Researcher: The target is a TfoX/Sxy family protein from Actinomycetes: MGDDTADRIRAMLPVPWREKAMFGGLSFMVDDKMLLNVRRGGDLLVRVDPERSEKLVAEHGVAVAEMGAGRSMGPSWLTVPAEQFAGDEQLRVWLDEALAFNRQAVAHPRRRR

The starting binder is an antibody Fv, numbered sequentially along each chain: VH: EVQLVESGGGLIQPGGSLRLSCVVSGFTLSDSFISWIRQAPGKGLEWVSVILSGTGAAYADSVKGRFTISRDSSQNTLYLQMNSLRAEDTAVYYCARLFGDIPAWGQGTLVTVSS VL: DIQMTQSPSPLSASVGDRVTITCQASQDISKFLNWYQQKPGKAPKLLIHDATSLEAGVPSRFSGSGSGTDFTFTISSLQPEDIATYYCQQDYSILSTFGGGTKVEIK

The two are predicted to dock like this:
């Protein structure tokens, strides 16, 4: 379950969240949307801005996540191995990416004055 | 009050096509994982397809290449396009939100594929 | 894909009996196992999530146990309204799958 990783995330999140066990791990839900999932085995499944996906993959050596049967989950979903968030500063990078997309992922019409 | 309402079922001949609709309310469709689950008469529950929040979809092997899941978020509607239908596709089709706060199921729509 | 094998199917019991249904996963799924009840003509209703956790409003005669590959669902004292088909369902994978179902009947 990655109890240490979940505790690290709980300590670092600056917004309200809920937790739900699913997808073989523990999902952190922010604003009724999945922020990330702490996978059994220690990896993270992180939801990111799809326009940043290629850069994050190249910079950090991570991969677009797959759902069973070898299918890609699409560019918004990255699998982040434990070594890529071993330090708290590294973990904060991934939390910040996820939070940034979580805010803009709200399907809200363009604001008027 | 989360609700899912399926429609579009009916009687069709083998080889035909149908499009099922699932109108949702009480949650944002584009931010949810929604599944199609089917149940043949007198048989168990069978996962058919899932659409992910953002992009991505997956299909059971038995329907891959024939069925396409999609959504129109402006209409809060999920679709299952079913092509090249076979007798073994006969079932009640449910749309379901299995991975939200509380799982929610529609009441189902019957598809009968018969010559 | 993760295969879920349920037994027995079907099951006959008398009112007041303890009923036990088992579910075996083809790989370790930790506690990511749910139990559903389905009555004829109705959509399935979630009773238990995370192998052991009762949903709100579910009578305490229902319980679940297990982890890994072997899971058990128990009705401690069968009531007439418990006639239904019961399914296990794993949500360890996004490609969620169901057991074959156990139809519980009163003899």
């Amino acid at each position: 379950m990655g109890d240490d990783t979940a505790d690290r995330i709980r300590a670092m999140l600056p917004v309200p969240w809920r937790e739900k066990a699913m997808f073989g791990g523990l999902s952190f839900m922010v604003d009724d949307k999945m922020l990330l999932n702490v996978r059994r085995g220690g990896d993270l499944l992180v939801r990111v801005d799809p326009e940043r996906s290629e850069k994050l993959v190249a910079e950090h050596g991570v991969a677009v996540a797959e759902m069973g049967a070898g299918r890609s989950m699409g560019p918004s979903w990255l699998t982040v191995p434990a070594e890529q968030f071993a330090g708290d500063e590294q973990l904060r990078v991934w939390l910040d990416e996820a939070l940034a997309f979580n805010r803009q992922a709200v399907a809200h019409p363009r604001r008027r004055r | 009050e989360v609700q899912l309402v399926e429609s579009g079922g009916g009687l069709i001949q083998p080889g035909g096509s149908l499009r099922l609709s699932c109108v949702v309310s009480g949650f944002t469709l584009s931010d949810s994982f929604i599944s199609w689950i089917r149940q043949a008469p007198g048989k168990g529950l069978e996962w058919v397809s899932v659409i992910l929040s953002g992009t991505g979809a997956a299909y059971a092997d038995s329907v891959k290449g024939r069925f396409t899941i999609s959504r129109d978020s402006s209409q809060n509607t999920l679709y299952l396009q079913m092509n090249s239908l076979r007798a073994e596709d006969t079932a009640v089709y449910y749309c379901a939100r299995l991975f939200g706060d509380i799982p929610a199921w529609g009441q189902g729509t019957l598809v009968t594929v018969s010559s | 894909d993760i295969q879920m094998t349920q037994s027995p199917s079907p099951l006959s019991a008398s009112v007041g009996d303890r009923v036990t249904i088992t579910c075996q996963a083809s790989q370790d799924i930790s506690k990511f196992l749910n139990w559903y009840q389905q009555k004829p003509g109705k959509a399935p209703k979630l009773l238990i999530h995370d192998a052991t956790s009762l949903e709100a409003g579910v009578p305490s005669r229902f319980s679940g146990s297990g982890s890994g590959t072997d899971f058990t669902f128990t009705i401690s004292s069968l009531q007439p309204e418990d006639i239904a088909t019961y399914y296990c369902q794993q949500d360890y994978s996004i490609l969620s799958t169901f057991g074959g179902g156990t139809k519980v009947e009163i003899k």

Where does it sit?

Modeller: Over a largely hydrophobic patch of the target that includes Phe23, Met67, Met73 and Trp77, bordered by Arg18, Asp32, Arg40 and Arg47. All structures and outcomes here are computed from modelled interfaces, not measured.

Researcher: Take heavy-chain S53G and T55S. Ser53's backbone hydrogen-bonds to target Trp77, and Thr55 grazes target Met73, Gly74 and Pro75. Is this mutant predicted to bind more strongly or more weakly than the start?

Modeller: Neither, so the start remains the running best. Glycine keeps the backbone bond, which needs no side chain, and Ser55 still only grazes the target.

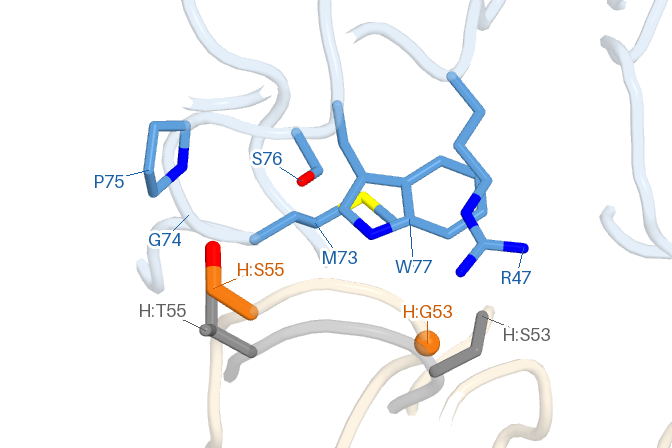
Heavy-chain S53G and T55S near target Met73 and Trp77, with old side chains gray, new ones orange and target residues blue. Dashes in these pictures mark polar contacts in a single prediction; the text counts only contacts that most of the models share.

Researcher: Would heavy-chain F99I with light-chain F32L be expected to beat the running best? Phe99 rests against target Phe23, and Phe32 covers target Ala21, Met22, Gly24 and Gly25.

Modeller: Probably not; it is predicted to fall far short, with no reliable pose. Flat rings may cover this glycine-rich turn better than branched side chains, though either replacement could be responsible.

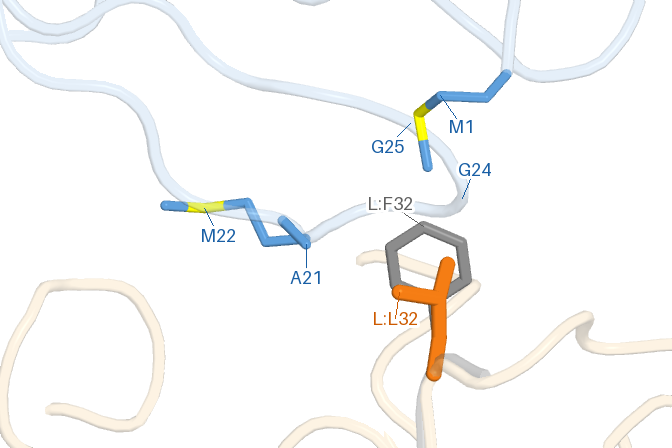
Light-chain F32L, overlaid on the earlier pose, beside target Ala21, Met22, Gly24 and Gly25.

Researcher: Is heavy-chain D101Q with light-chain Y92R favourable? Asp101 forms a salt bridge with target Arg18 but lies near target Asp32. Tyr92 lies against target Gly24, with a hydrogen bond between their backbones.

Modeller: No, it is predicted to be strongly unfavourable. The placement is too uncertain to read contacts, though losing the ring over Gly24 may contribute.

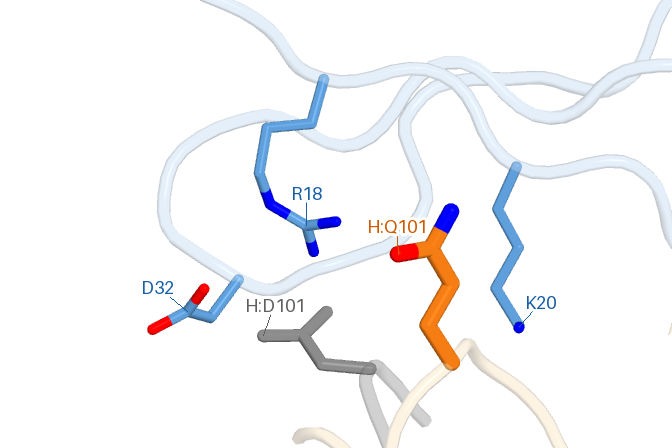
Heavy-chain D101Q, overlaid on the earlier pose, near target Arg18, Lys20 and Asp32.

Researcher: Heavy-chain Phe33 contacts target Phe23 and Trp77, and light-chain Leu95 contacts target Gly68. Do F33L and L95V make a stronger or weaker binder?

Modeller: A weaker one, by prediction, without a dependable pose. Leucine may be a poor substitute for a ring between two aromatic residues.

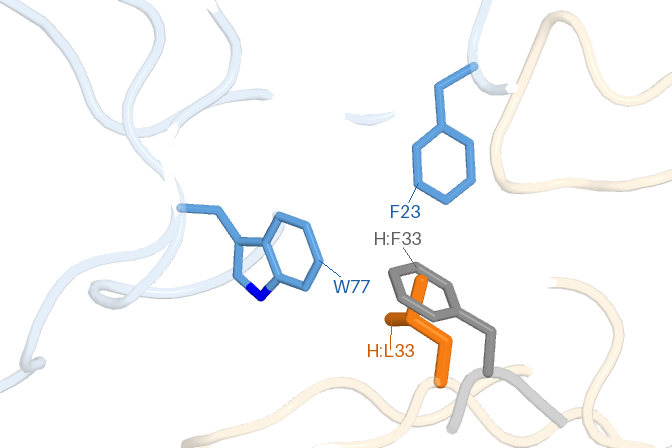
Heavy-chain F33L beside target Phe23 and Trp77.

Researcher: Would heavy-chain D101Y with light-chain D91Y beat the running best? Asp101 pairs with target Arg18, and Asp91 bonds backbone to backbone with target Phe23.

Modeller: Probably not; predicted binding is weaker and the pose is unresolved. One or both tyrosines may be too bulky.

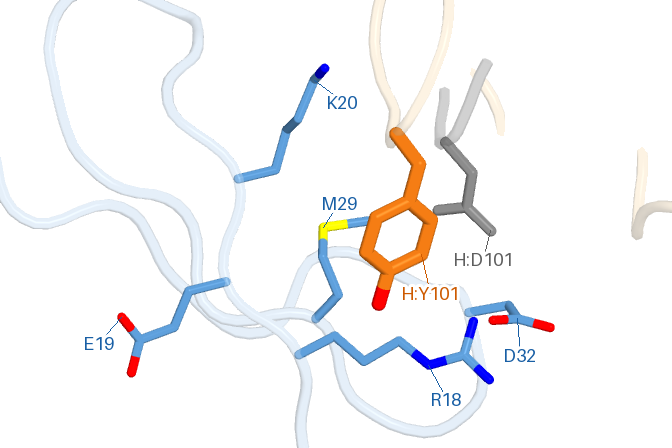
Heavy-chain D101Y near target Arg18, Lys20, Met29 and Asp32.

Researcher: Are light-chain S30T and L95V favourable? Ser30 touches target Arg40, and Leu95 touches target Gly68.

Modeller: They are predicted to be neutral and are not kept. Thr30 still meets Arg40, while Val95 meets target Met67. Since valine is tolerated here, F33L is the likelier cause of the earlier loss.

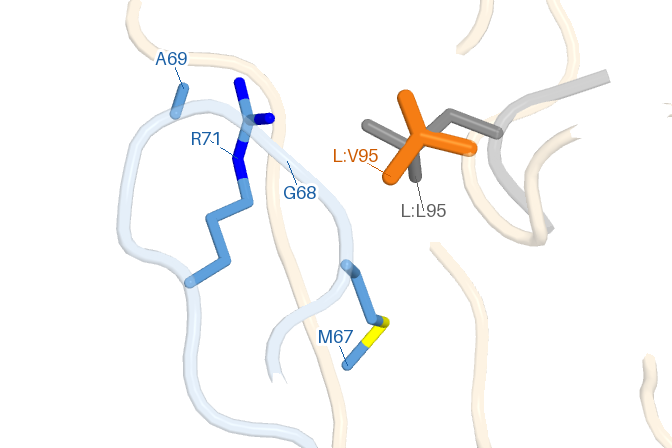
Light-chain L95V near target Met67, Gly68 and Arg71.

Researcher: Consider heavy-chain D101L with light-chain S30D. Asp101 sits between target Arg18 and Asp32, and Ser30 against target Arg40. Stronger or weaker?

Modeller: Much stronger in the prediction, and it becomes the running best. Leu101 packs against target Arg18 and Met29, and its backbone bonds to target Lys20. Heavy-chain Arg97 gains a salt bridge with Asp32, perhaps helped by the removal of a nearby negative charge. Asp30 puts an acid against Arg40, so either replacement may contribute.

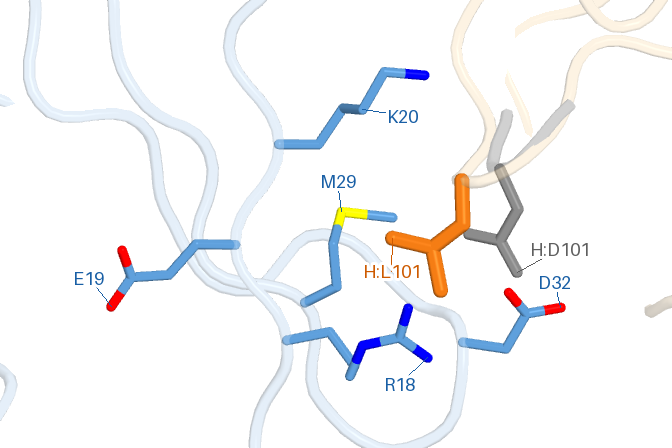
Heavy-chain D101L among target Arg18, Lys20, Met29 and Asp32.

Researcher: Would heavy-chain L101R with light-chain Y92S beat that? Leu101 has those contacts with target Arg18, Lys20 and Met29, and Tyr92 covers target Gly24.

Modeller: Probably not; it is expected to bind more weakly. Arg101 loses the packing and puts a positive charge near Arg18, and the heavy-chain Arg97 salt bridge disappears. Ser92 keeps its backbone bond but no longer covers Gly24. Both plausibly hurt.

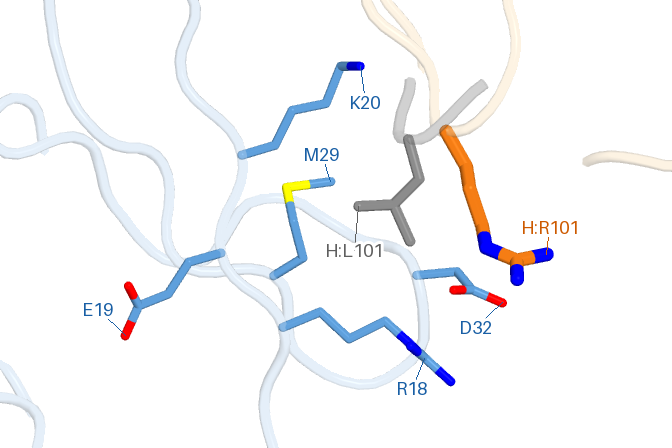
Heavy-chain L101R near target Arg18, Met29 and Asp32.

Researcher: Are heavy-chain S30M and L52F favourable? Ser30 brushes target Arg47, and Leu52 nestles against target Met67 and Met73.

Modeller: No, unfavourable by prediction. Both keep the same neighbours, and heavy-chain Ser53 even gains a hydrogen bond to Arg47, so the contacts do not explain the loss.

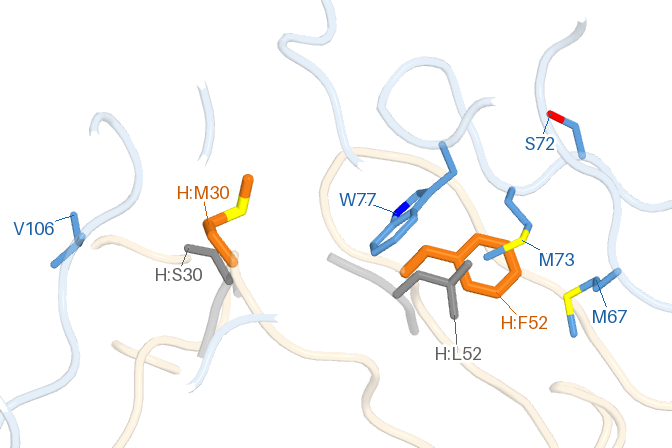
Heavy-chain L52F and S30M, shown with target Met67, Met73, Trp77 and Val106.

Researcher: Heavy-chain Phe27 skims target Asp32, and heavy-chain Leu29 has no lasting target contact. Do F27Y and L29W give a stronger or weaker binder?

Modeller: A weaker one is predicted. Tyr27 adds only a faint contact with target His108, Trp29 adds none, and heavy-chain Ser53 loses its bond to target Trp77. Extra bulk may disturb the neighbouring antibody loops.

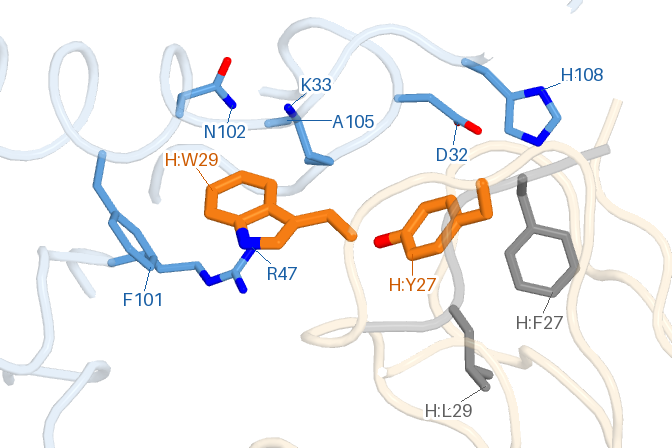
Heavy-chain F27Y and L29W, shown with target Asp32, Arg47 and His108.

Researcher: Would heavy-chain F27W with light-chain D50E beat the running best? Phe27 skims target Asp32, and Asp50 skims target Ala21.

Modeller: Probably not; it falls short in the prediction. Glu50 sits more firmly against Ala21, but Trp27 makes no stable contact, and the heavy-chain Ser53 bond is lost again. That strengthens the suspicion about bulk in the first heavy-chain loop.

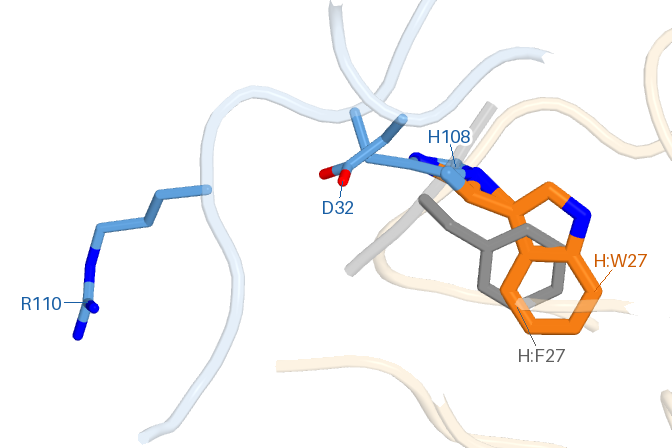
Heavy-chain F27W, shown with target Asp32, His108 and Arg110.

Researcher: Is heavy-chain F33W with light-chain D28Q favourable? Phe33 contacts target Phe23, Met73 and Trp77, and Asp28 forms a salt bridge with target Arg40.

Modeller: The prediction is neutral, so neither is kept. Trp33 also reaches target Met34 and Leu45, while Gln28 loses the salt bridge. A gain and a loss may cancel.

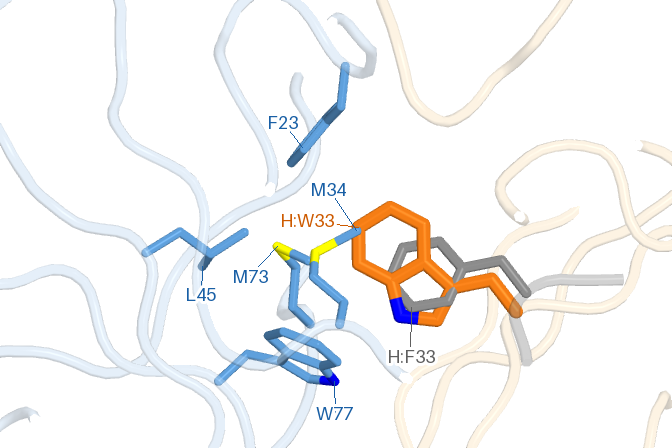
Heavy-chain F33W among target Phe23, Met34, Leu45, Met73 and Trp77.

Researcher: Take heavy-chain T28S and D31N. Thr28 has no regular target contact, while Asp31 leans on target Lys33 and forms a salt bridge with target Arg47. Stronger or weaker?

Modeller: Stronger by prediction, and both join the running best. Ser28 contacts target Ala107, and Asn31 keeps Lys33 while hydrogen-bonding to Arg47. A neutral amide may satisfy the arginine at a lower cost of shedding water, though neither replacement is isolated.

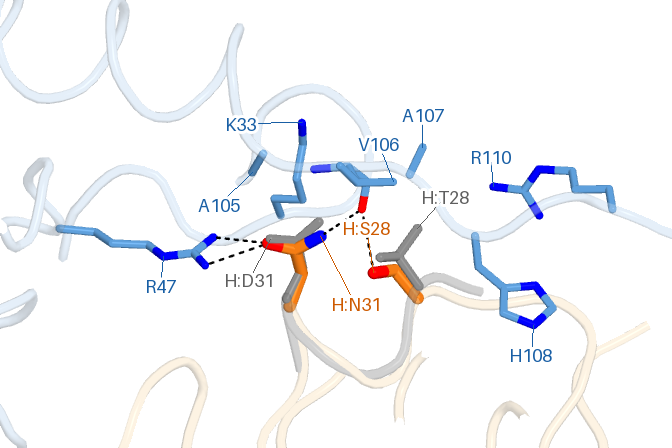
Heavy-chain D31N and T28S near target Lys33, Arg47 and Ala107.

Researcher: Would heavy-chain F27Y and L52M beat it? Phe27 skims target Asp32, and Leu52 contacts target Met67 and Met73.

Modeller: Probably not; predicted binding is far weaker. Tyr27 contacts Asp32 and target Ala107 and bonds to the Asp32 backbone, while Met52 keeps both methionines. Heavy-chain Ser53 loses its packing against target Trp77, but the contacts hardly explain so large a drop.

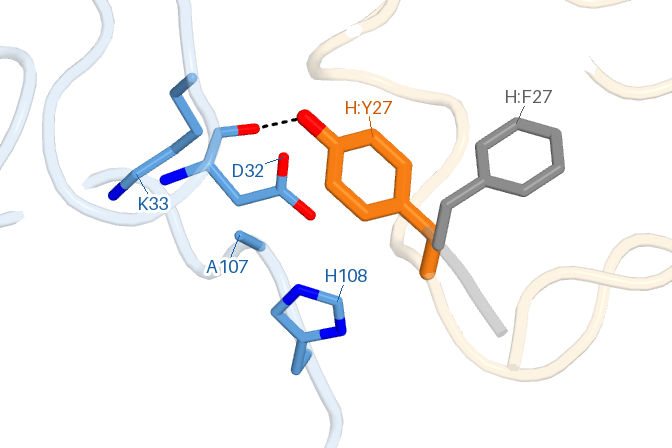
Heavy-chain F27Y near target Asp32 and Ala107.

Researcher: Are heavy-chain T55D and A58L favourable? Thr55 brushes target Gly74 and Pro75, and Ala58 sits against target Met67.

Modeller: No, markedly unfavourable in the model. Asp55 loses contact. Leu58 meets Met67 and target Arg71, but light-chain Ile94 loses target Met73 and light-chain Leu95 loses Met67. The larger side chain may push this methionine loop away from the light chain.

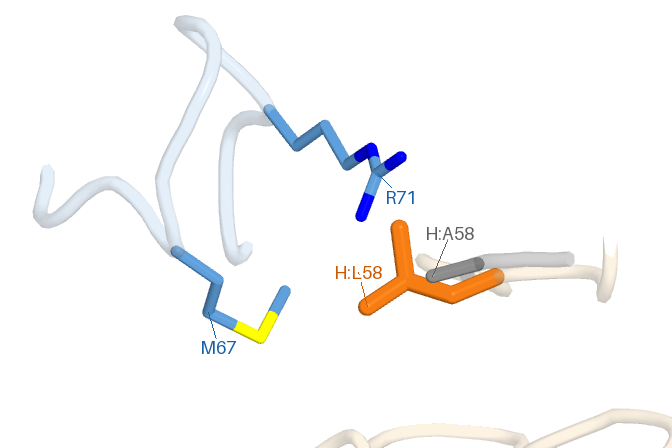
Heavy-chain A58L beside target Met67 and Arg71.

Researcher: Heavy-chain Ser53 touches target Trp77 and bonds to it through the backbone, and heavy-chain Ala57 grazes target Met67. Do S53A and A57R make a stronger or weaker binder?

Modeller: A stronger one is predicted, giving a new running best. Ala53 keeps the backbone bond, Arg57 only grazes Met67, and light-chain Asp1 and Leu95 lose contacts with target Arg71. The contacts leave this gain unexplained.

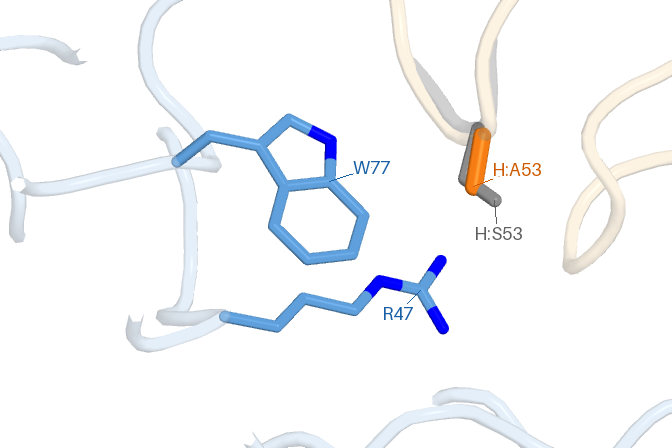
Heavy-chain S53A near target Arg47 and Trp77.

Researcher: Would heavy-chain A58L with light-chain D30Y beat the running best? Ala58 contacts target Met67 and Arg71, and Asp30 now forms a salt bridge with target Arg40.

Modeller: Probably not; it is expected to fall far short. Tyr30 touches Arg40 without the salt bridge. Leu58 keeps its neighbours, but the pose shifts, light-chain Leu95 again loses Met67, and heavy-chain Asn31 loses a bond to the backbone of target Ala105. Crowding at position 58 would fit both A58L mutants.

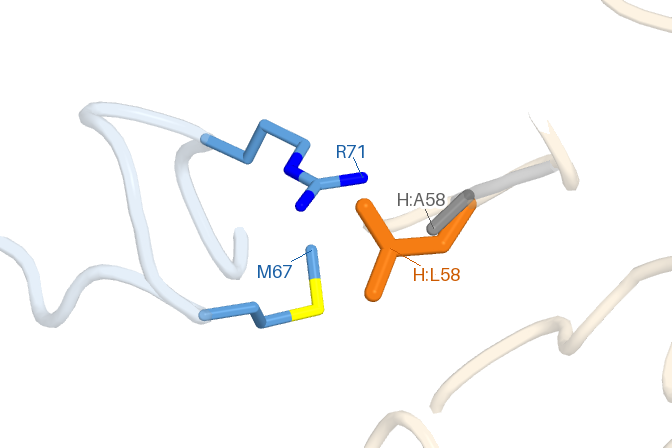
Heavy-chain A58L next to target Met67 and Arg71.

Researcher: Is heavy-chain F27I with light-chain D91G favourable? Phe27 skims target Asp32, and Asp91 shares a backbone hydrogen bond with target Phe23.

Modeller: It is predicted to be neutral and is not kept. Ile27 still skims Asp32 and Gly91 retains the bond, suggesting that neither original side chain is essential.

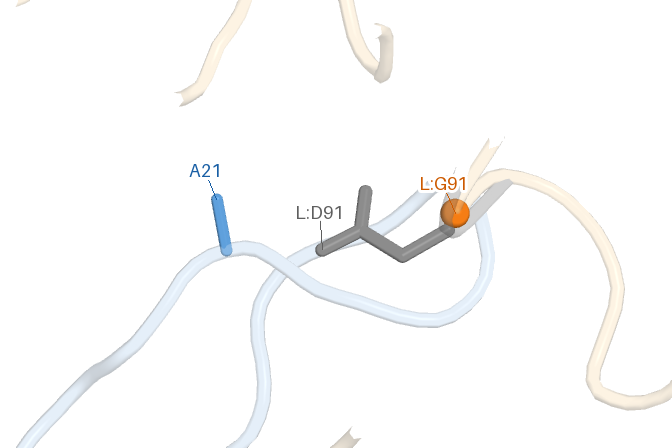
Light-chain D91G near target Ala21.

Researcher: Which design is best overall?

Modeller: The one with heavy-chain T28S, D31N, S53A, A57R and D101L, plus light-chain S30D. It has a confidently modelled interface and is predicted to bind far better than the start: VH: EVQLVESGGGLIQPGGSLRLSCVVSGFSLSNSFISWIRQAPGKGLEWVSVILAGTGRAYADSVKGRFTISRDSSQNTLYLQMNSLRAEDTAVYYCARLFGLIPAWGQGTLVTVSS VL: DIQMTQSPSPLSASVGDRVTITCQASQDIDKFLNWYQQKPGKAPKLLIHDATSLEAGVPSRFSGSGSGTDFTFTISSLQPEDIATYYCQQDYSILSTFGGGTKVEIK

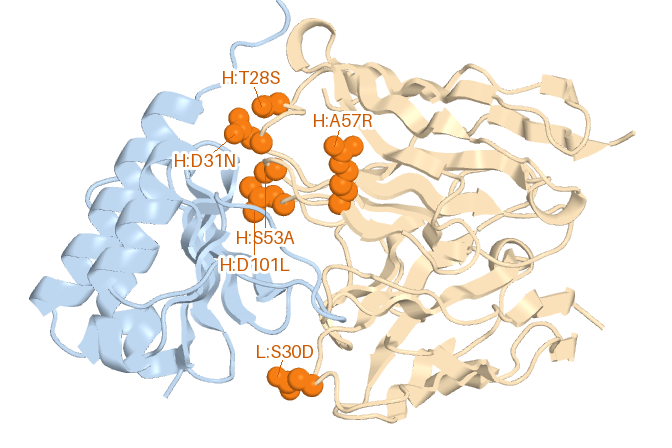
The final complex, with the target pale blue, the binder pale orange and side chains that differ from the start as orange spheres.

Researcher: What does this target want from a binder?

Modeller: The predictions favour aromatic rings around the target's Phe23 turn, at heavy-chain 33 and 99 and light-chain 32 and 92. Backbone bonds from heavy-chain 53 and light-chain 91 tolerate small side chains. Against target Met67 and Met73, they favour leucine at heavy-chain 52, alanine at heavy-chain 58 and isoleucine at light-chain 94.

At the charged border, they favour leucine at heavy-chain 101 against target Arg18 and Met29, with heavy-chain Arg97 pairing with target Asp32. Asparagine at heavy-chain 31 suits target Arg47, and aspartate at light-chain 30 suits target Arg40.

They disfavour charge at heavy-chain 101, extra bulk at heavy-chain 27 or 58, and removing the central rings. Every mutant carries two replacements, so these preferences for single positions remain inferences.